Antibody Fv designs against archaeal SRP19

An arginine on a helix stood at the centre of this site on the archaeal signal recognition particle 19 kDa protein, held between glutamates of the starting antibody. All structures and outcomes described here were computed, not measured.

Target sequence: MARREYNDIILWPEYFDSGISRKKGRRVSKELSVTSPSCEDIFNVCRRLSLNPELEKGRAHPSRWYDPKGRVKVMKKFSKSETIIKVAKALSSRKK

Starting Fv: VH: EVQLVESGGGLVKPGGSLKLSCAASGFPVNKRIMSWVRQSPEKRLEWVAEVNPGIGSTYYPDTLTGRFTISRDNAKNTLYLEMTSLRSEDTAMYYCASETLQILYWGQGTLVTVSA VL: DIVMTQSPSSLAVSVGEKVTMSCRSSQSLLEEVINQNLLAWFQQKPGQSPKMLIYWASTRASGVPDRFTGSGSGTDFTLTISSVQAEDLAVYYCKQSYSRPTFGGGTKLEIK

Predicted starting complex, target first:
């Protein structure tokens, strides 16, 4: 049984963090970002979006190697850019 | 094919401890969300513990925090629920459950009876 | 926690009749990004473990007969059995997965 899918997408907390500049790794606008999202927050969103997530703690974003905040690996259902936007929207629109 | 087989239930006195096992086959236990769900004699269902795929962050209802511990042994492909300070209201059928892509699979359950 | 309330607690019907049962949540279960309600229905026959019937409020799980239909959105959900069979004798539960999972109290269906 294969344990890895070649097309999995890696989602870093920095992608969604309002306190991180785009230069340091944020990948969404400040309007779509949230304060200090944890990898657990991202995992829970990905579970709601049926992206088959796996939590990988102890990993650090390449541009922030000194601050390992973990990451979430998801199956590729959409492009990486589209996945990032969908996760950001779900993270930021908690109350509806 | 997914199979979940629980064991370790039995009769225990209040204040006692018990460790339940769930042998899984058809998938690695560290690749799915694994949980324990209990059913009271009144047939009420209650989620009691969950462990996430990968390195295994665990979650519990506030009312059970500190008394129940979920864990797994990836080499044995087995999920565990360790229960301490048991009370009569913990009497229930305990089910092991596995989730992928919104589909939830249940084992047959193991009965825990807490009685003086 | 999201509170799930089911009604009625029990009902009895004859084979061939239509039944409906209700599940309500204390807050919306709609995940707007995918436009899906994170609500599932389970069937538990006597002496058996629960079995999934419906997920995403209205999607039948594999192998579930067409007579089972889930509907509703937001906070109000319904399970309908269009023509009850004797084998449908069971307790039916709803469960939310928008947050940490919680279950409704169940609806017991008896055949008479």
């Amino acid at each position: 049984m294969a344990r890895r899918e070649y097309n999995d997408i890696i989602l870093w907390p920095e992608y969604f963090d309002s306190g991180i500049s785009r230069k340091k790794g944020r990948r969404v606008s400040k309007e779509l970002s949230v304060t200090s999202p944890s990898c657990e927050d991202i995992f829970n969103v990905c579970r709601r979006l049926s992206l088959n997530p796996e939590l990988e703690k102890g990993r650090a974003h390449p541009s922030r190697w000194y601050d390992p905040k973990g990451r979430v690996k998801v199956m590729k259902k959409f492009s990486k850019s589209e996945t990032i936007i969908k996760v950001a929207k779900a993270l930021s629109s908690r109350k509806k | 094919e997914v199979q979940l087989v629980e064991s370790g239930g039995g009769l225990v006195k209040p204040g006692g401890s018990l460790k339940l096992s769930c042998a899984a086959s058809g998938f690695p236990v560290n690749k799915r969300i694994m949980s324990w769900v209990r059913q009271s004699p009144e047939k009420r269902l209650e989620w009691v513990a969950e462990v996430n795929p990968g390195i295994g962050s665990t979650y519990y209802p506030d009312t059970l925090t500190g008394r129940f511990t979920i864990s797994r042994d990836n080499a044995k492909n087995t999920l565990y629920l360790e229960m301490t300070s048991l009370r009569s209201e913990d009497t229930a059928m305990y089910y092991c459950a596995s989730e992928t892509l919104q589909i939830l699979y249940w084992g047959q359950g193991t009965l825990v009876t807490v009685s003086a | 926690d999201i509170v799930m309330t089911q009604s009625p607690s029990s009902l009895a019907v004859s084979v061939g009749e239509k039944v409906t049962m209700s599940c309500r949540s204390s807050q919306s279960l709609l995940e707007e990004v995918i436009n899906q309600n994170l609500l599932a229905w389970f069937q538990q026959k006597p002496g058996q473990s629960p079995k999934m019937l419906i997920y995403w409020a209205s999607t039948r799980a594999s192998g579930v007969p067409d007579r089972f239909t889930g509907s509703g959105s937001g906070t109000d959900f319904t399970l309908t059995i269009s023509s009850v069979q004797a084998e449908d004798l069971a307790v039916y539960y709803c469960k939310q997965s928008y947050s940490r999972p919680t279950f409704g109290g169940g609806t017991k269906l008896e055949i008479k």

The prefixes H: and L: mark the antibody's heavy and light chains, each numbered sequentially rather than by an antibody convention; unprefixed numbered residues belong to the target. The central arginine, Arg47, formed salt bridges with H:Glu50 and H:Glu99. CDR-H2 lay across helical Phe43 and the strand around Leu55, while the light chain covered Arg48 and Leu49. Each design was built on the baseline, the best design up to that point.

1. H:Ser57→Leu in CDR-H2 came with H:Thr100→Tyr in CDR-H3. The serine had hydrogen-bonded to Lys57, and the threonine had only grazed Asn52. The pair was predicted to benefit binding and became the baseline. Leucine rested against Glu40 and Leu55, and tyrosine against Asn52. The extra buried surface probably outweighed the lost hydrogen bond, though neither replacement was tested alone.

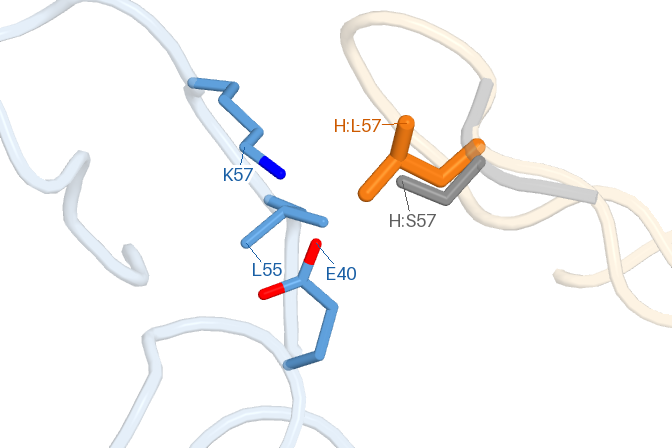
H:Ser57→Leu beside Glu40, Leu55 and Lys57, with the old side chain gray, the new one orange and target residues blue. Dashes in these pictures mark polar contacts in a single prediction; the text goes by what most predictions agree on, which may be fewer bonds.

2. H:Pro53→Ile, H:Tyr100→Ile and L:Tyr98→Gln were combined. The CDR-H2 proline had contacted Phe43 and Glu54 and shared a backbone hydrogen bond with Leu55; the tyrosines had lain against Asn52 and, from CDR-L3, Arg48. The modelled complex bound far less tightly than the baseline. H:Ile53 left Phe43 for Pro53, H:Ile100 hardly reached Asn52, and H:Ile55 lost its backbone bond to Leu55. L:Gln98 hydrogen-bonded to Arg48, apparently too little to offset these losses.

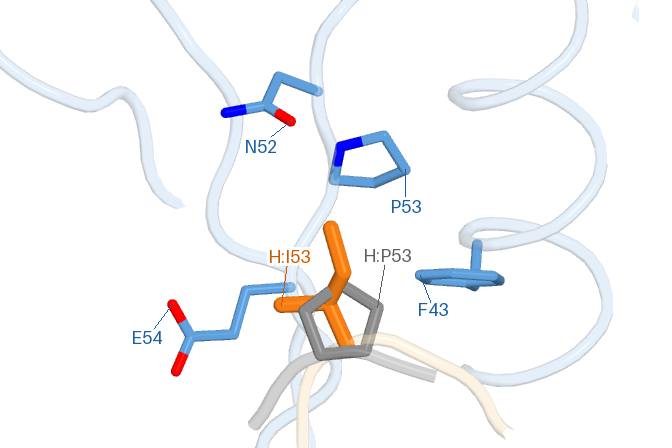
H:Pro53→Ile with Phe43, Asn52, Pro53 and Glu54.

3. H:Ile55→Ser in CDR-H2 accompanied L:Gln36→Lys and L:Ser99→Thr. The isoleucine had lain along Leu55, Glu56 and Lys57, bonded backbone to backbone with Leu55; neither light-chain residue had a lasting contact. The change helped predicted binding, and all three were carried forward. Serine kept the backbone bond and added hydrogen bonds to the Leu55 and Lys57 main chain, while the light-chain positions stayed clear. A small hydroxyl plausibly suited the exposed strand edge, but its contribution was not isolated.

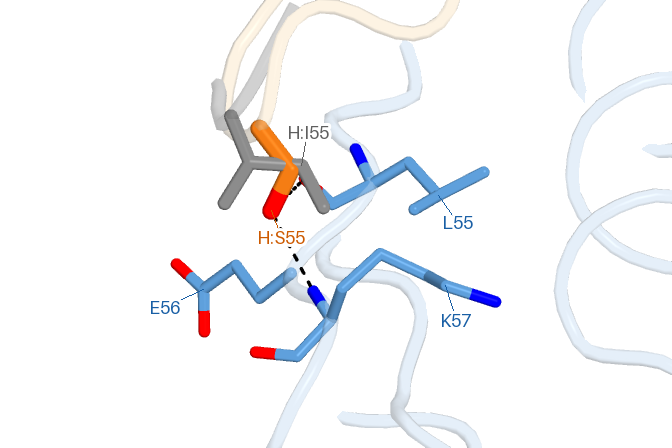
H:Ile55→Ser with Leu55, Glu56 and Lys57.

4. L:Val33→Tyr and L:Leu38→Trp in CDR-L1 were joined by L:Tyr98→Gln. Valine had nestled among Leu49, Lys86, Lys89 and Ala90, leucine against Arg48, and tyrosine against Arg48 and Lys95. The variant seemed, by prediction, to bind much less strongly. It could not be placed reliably on the target, so its contacts were unknown. The large rings may have crowded the helices.

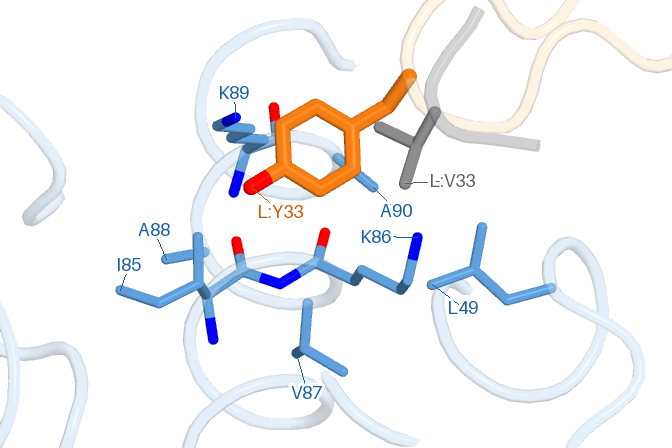
L:Val33→Tyr, laid onto the earlier design's pose, near Leu49, Lys86, Lys89 and Ala90.

5. H:Pro53→Tyr alone replaced the proline that met Phe43, Glu54 and the Leu55 backbone. It was predicted to be strongly detrimental. Tyrosine still touched Phe43 and hydrogen-bonded to the main chain from Asn52 to Glu54, but the Leu55 bond disappeared, as did the hold of H:Tyr59 on Glu40. Proline's rigid ring probably set the shape of the loop against the strand.

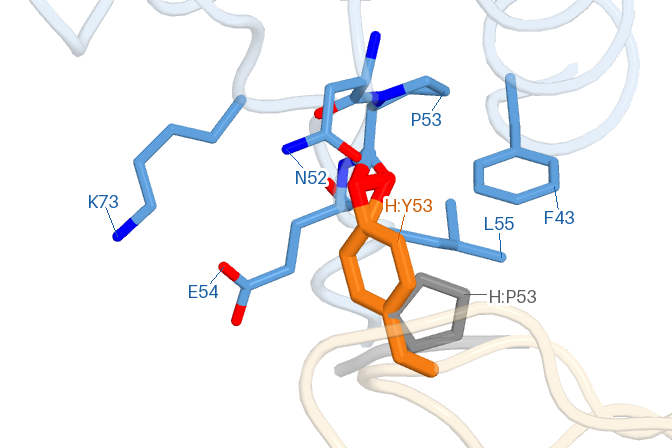
H:Pro53→Tyr with Phe43, Asn52, Pro53, Glu54 and Leu55.

6. H:Pro53→Thr, H:Glu99→Ser and L:Tyr98→Thr altered the same proline, the CDR-H3 salt bridge to Arg47 and the ring over Arg48 and Lys95. The computed complex bound less tightly. H:Thr53 hydrogen-bonded to the Pro53 backbone but lost Phe43 and Leu55, H:Ser99 made no persistent contact, and L:Thr98 kept only a backbone bond to Arg48. Leaving Arg47 with less countercharge was one plausible cost among several.

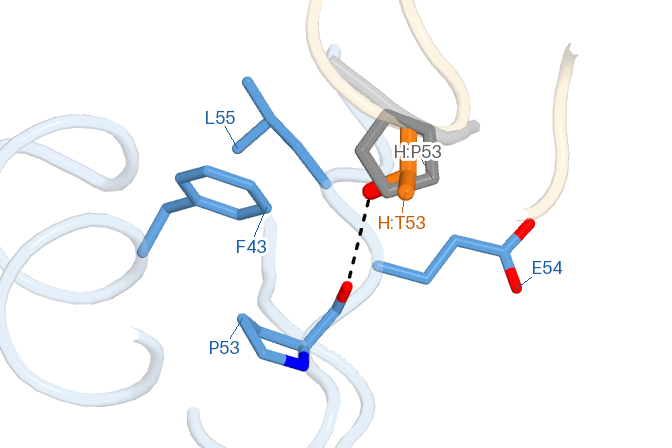
H:Pro53→Thr with Phe43, Pro53, Glu54 and Leu55.

7. H:Gly54→Lys put a long side chain where CDR-H2 had just brushed Glu54 and Leu55. The change hurt predicted binding badly. Lysine leaned on Glu54 without forming a salt bridge, and the antibody shifted, losing the bond from H:Pro53 to Leu55 and the packing of H:Ser55 against Lys57. The turn likely needed glycine's small size or backbone freedom.

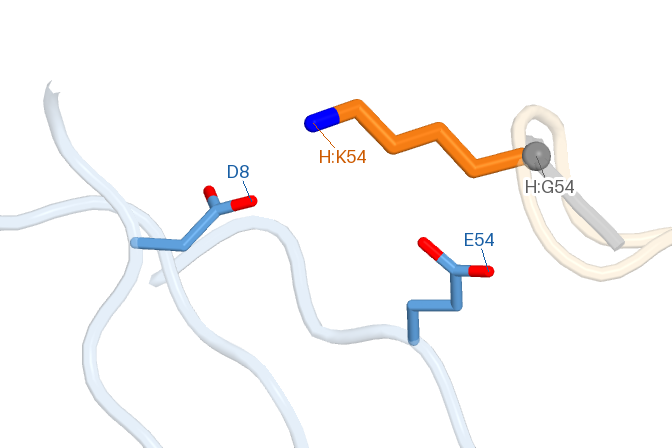
H:Gly54→Lys near Asp8 and Glu54, with the old binder laid onto the new pose.

8. H:Gly54→His and H:Ser55→Asn replaced that lightly touching glycine and the serine bonded to the Leu55 and Lys57 backbone. In the model, the variant appeared to bind far less strongly. Histidine spread over Glu54 to Glu56, and asparagine touched Glu56 and Lys57, but positions H:53 and H:55 both lost their hydrogen bonds to the strand. Added bulk probably pushed the backbones out of register.

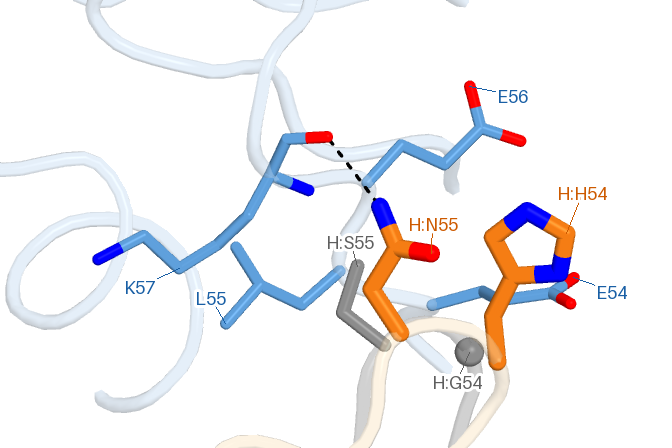
H:Gly54→His and H:Ser55→Asn with Glu54, Leu55, Glu56 and Lys57.

9. L:Ile34→Tyr, at a CDR-L1 contact with Leu49, was paired with L:Tyr98→Gln, at the contact with Arg48 and Lys95. The pair was expected to be highly detrimental to binding. L:Tyr34 still met Leu49 and L:Trp56 reached Ser50, while glutamine retained only a backbone bond to Arg48. Losing the ring at L:98 may have contributed, but the contacts did not explain so large a drop.

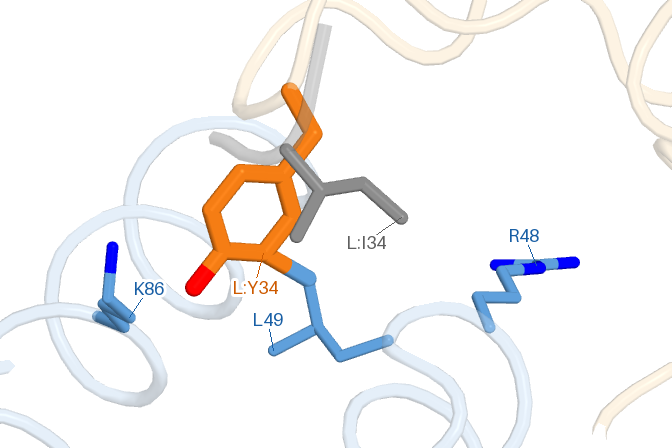
L:Ile34→Tyr with Arg48, Leu49 and Lys86.

10. L:Tyr98→Glu alone exchanged the ring against Arg48 and Lys95 for an acid. The complex was predicted to bind less tightly. Glutamate scarcely touched Arg48 and formed no salt bridge, although H:Gln102 gained contact with Ser50. This arginine seemed better served here by a broad aromatic surface than by an opposite charge, consistent with the glutamine and threonine designs.

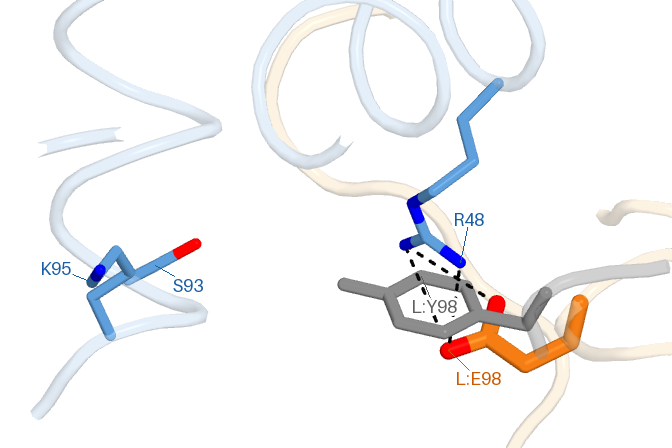
L:Tyr98→Glu with Arg48, Ser93 and Lys95.

11. L:Pro101→Leu replaced a CDR-L3 residue at the fringe of Arg47. The change was neutral for predicted binding and was not kept. Leucine made equally marginal contact, and H:Leu101 lost touch with Met75, suggesting that neither contact carried much weight.

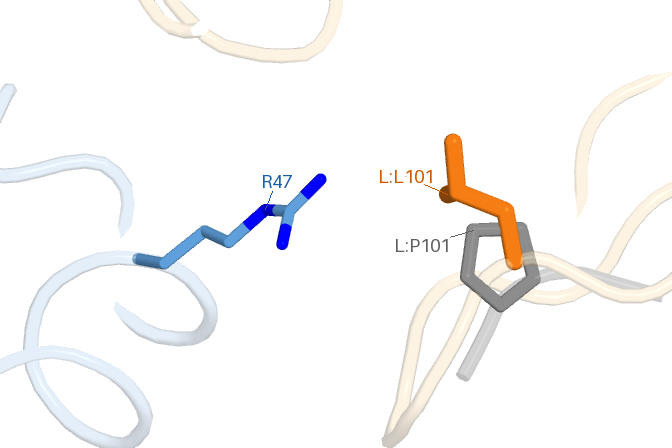
L:Pro101→Leu beside Arg47.

12. H:Asn52→Gln and H:Pro53→Tyr changed adjacent CDR-H2 residues that both rested on Phe43, the proline also meeting Glu54 and Leu55. The variant was modelled as binding much less strongly. Glutamine kept Phe43, but tyrosine moved to Asn52 and Pro53. H:Lys31 lost its salt bridge to Glu54, and H:Ile33 left Phe43. Since the tyrosine had fared as poorly alone, little could be inferred about glutamine.

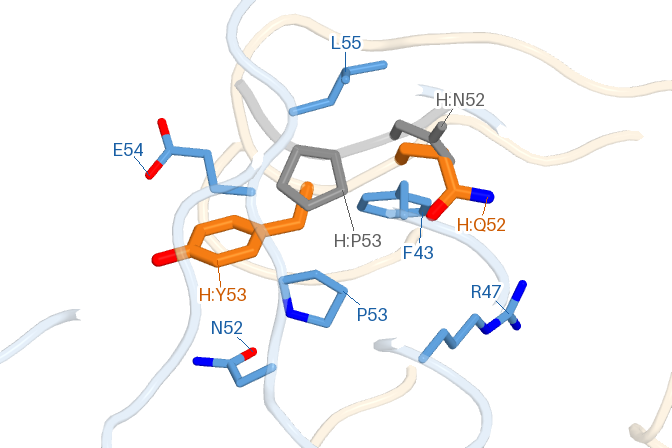
H:Asn52→Gln and H:Pro53→Tyr with Phe43, Arg47, Asn52, Pro53, Glu54 and Leu55.

13. H:Ser55→Asn and L:Ile34→Lys replaced the hydroxyl at the strand edge and a nonpolar partner of Leu49. Together they were predicted to be severely detrimental. No dependable binding arrangement emerged. Asparagine may again have fitted the strand poorly, and lysine brought positive charge to a leucine bordered by basic residues, but both explanations remained conjecture.

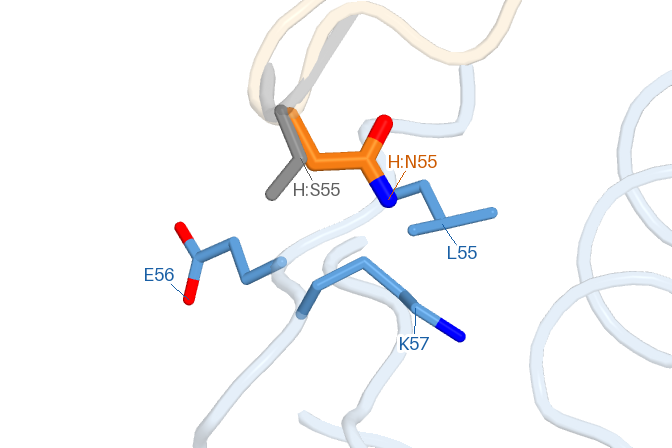
H:Ser55→Asn, laid onto the earlier design's pose, with Leu55, Glu56 and Lys57.

14. H:Asn52→Ile alone replaced the amide lying against Phe43. The computed complex bound more tightly, and this design became the baseline. Isoleucine touched both Phe43 and Leu55, probably filling the hydrophobic patch between helix and strand better than a polar group could. H:Ser55 stopped packing against Leu55, and L:Tyr98 against Lys95, evidently affordable losses.

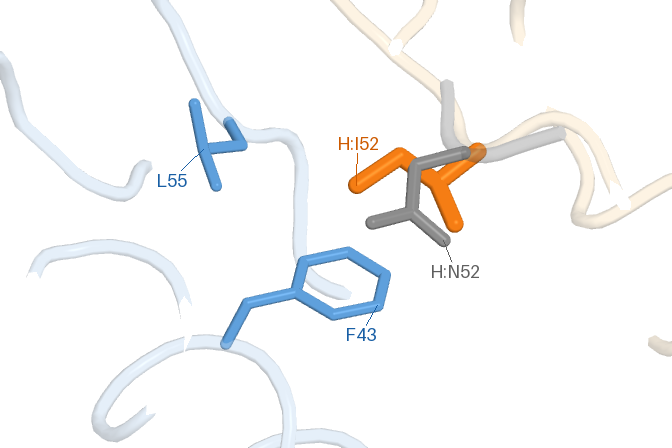
H:Asn52→Ile with Phe43 and Leu55.

15. H:Ser55→Ala and H:Tyr59→Met removed CDR-H2 hydroxyls. Serine had bonded to the Leu55 and Lys57 backbone, and tyrosine had both covered and hydrogen-bonded to Glu40. The change hurt predicted binding. Alanine preserved the backbone pairing with Leu55 but not the bond to Lys57, and methionine abandoned Glu40, only skimming Arg47. H:Leu57 also lost Leu55, and H:Gln102 its bond to Ser50. Either missing hydroxyl could have mattered.

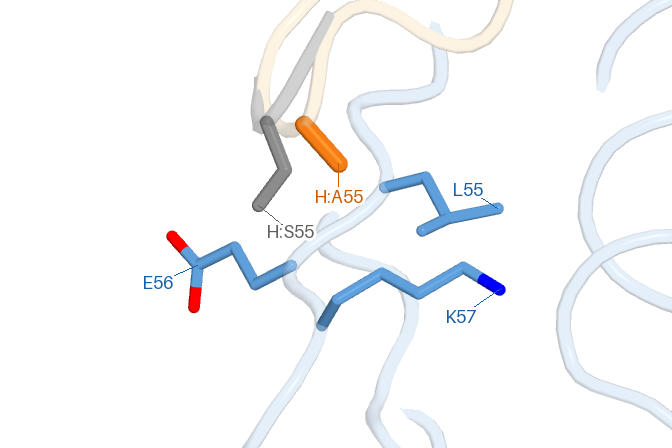
H:Ser55→Ala with Leu55, Glu56 and Lys57.

16. H:Arg32→Tyr in CDR-H1, H:Ile52→Tyr and L:Pro101→Asp were combined. Only the isoleucine had been in steady contact, with Phe43 and Leu55. The variant was predicted to bind far less strongly. H:Tyr32 grazed Arg3, L:Asp101 formed a salt bridge with Arg47, and H:Tyr52 kept Phe43 but traded Leu55 for a hydrogen bond to Asn44. The new polar contacts may not have compensated for a poorer hydrophobic fit.

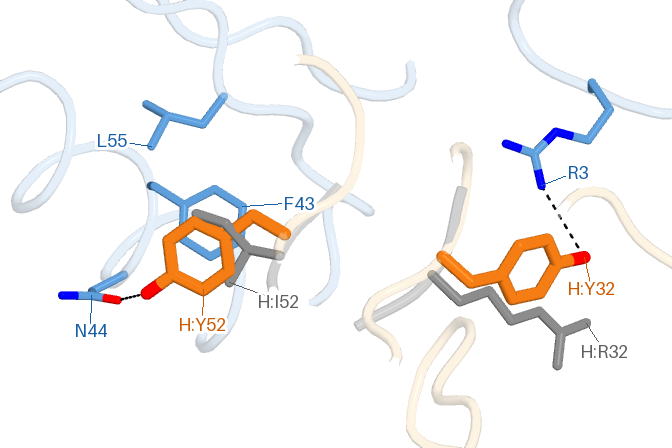
H:Arg32→Tyr and H:Ile52→Tyr with Arg3, Phe43, Asn44 and Leu55.

Design 14 was the best overall, with a confidently modelled interface and predicted binding far stronger than at the start. It carried H:Asn52→Ile, H:Ile55→Ser, H:Ser57→Leu, H:Thr100→Tyr, L:Gln36→Lys and L:Ser99→Thr.

Final Fv: VH: EVQLVESGGGLVKPGGSLKLSCAASGFPVNKRIMSWVRQSPEKRLEWVAEVIPGSGLTYYPDTLTGRFTISRDNAKNTLYLEMTSLRSEDTAMYYCASEYLQILYWGQGTLVTVSA VL: DIVMTQSPSSLAVSVGEKVTMSCRSSQSLLEEVINKNLLAWFQQKPGQSPKMLIYWASTRASGVPDRFTGSGSGTDFTLTISSVQAEDLAVYYCKQSYTRPTFGGGTKLEIK

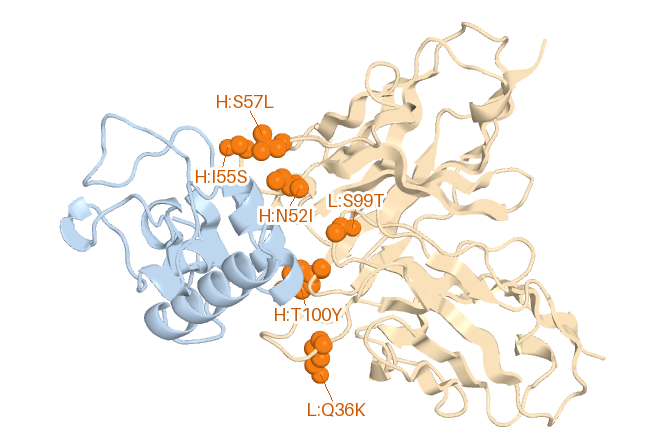
The whole final complex, with the target pale blue, the binder pale orange and side chains that differ from the start as orange spheres.

The predictions favored a binder that paired Arg47 with acids at H:50 and H:99 and covered Phe43 and Leu55 with aliphatic side chains, isoleucine at H:52 and leucine at H:57. Along the strand they favored proline at H:53, glycine at H:54 and serine at H:55, preserving backbone hydrogen bonds. Tyrosines suited Arg48 at L:98 and, on evidence from combined replacements only, Glu40 at H:59 and Asn52 at H:100. Compact nonpolar residues at L:33, L:34 and L:38 appeared to suit the surface around Arg48 and Leu49. The changes to avoid were added bulk in the CDR-H2 turn, large rings or positive charge against Leu49, and new polar contacts gained at the expense of close packing.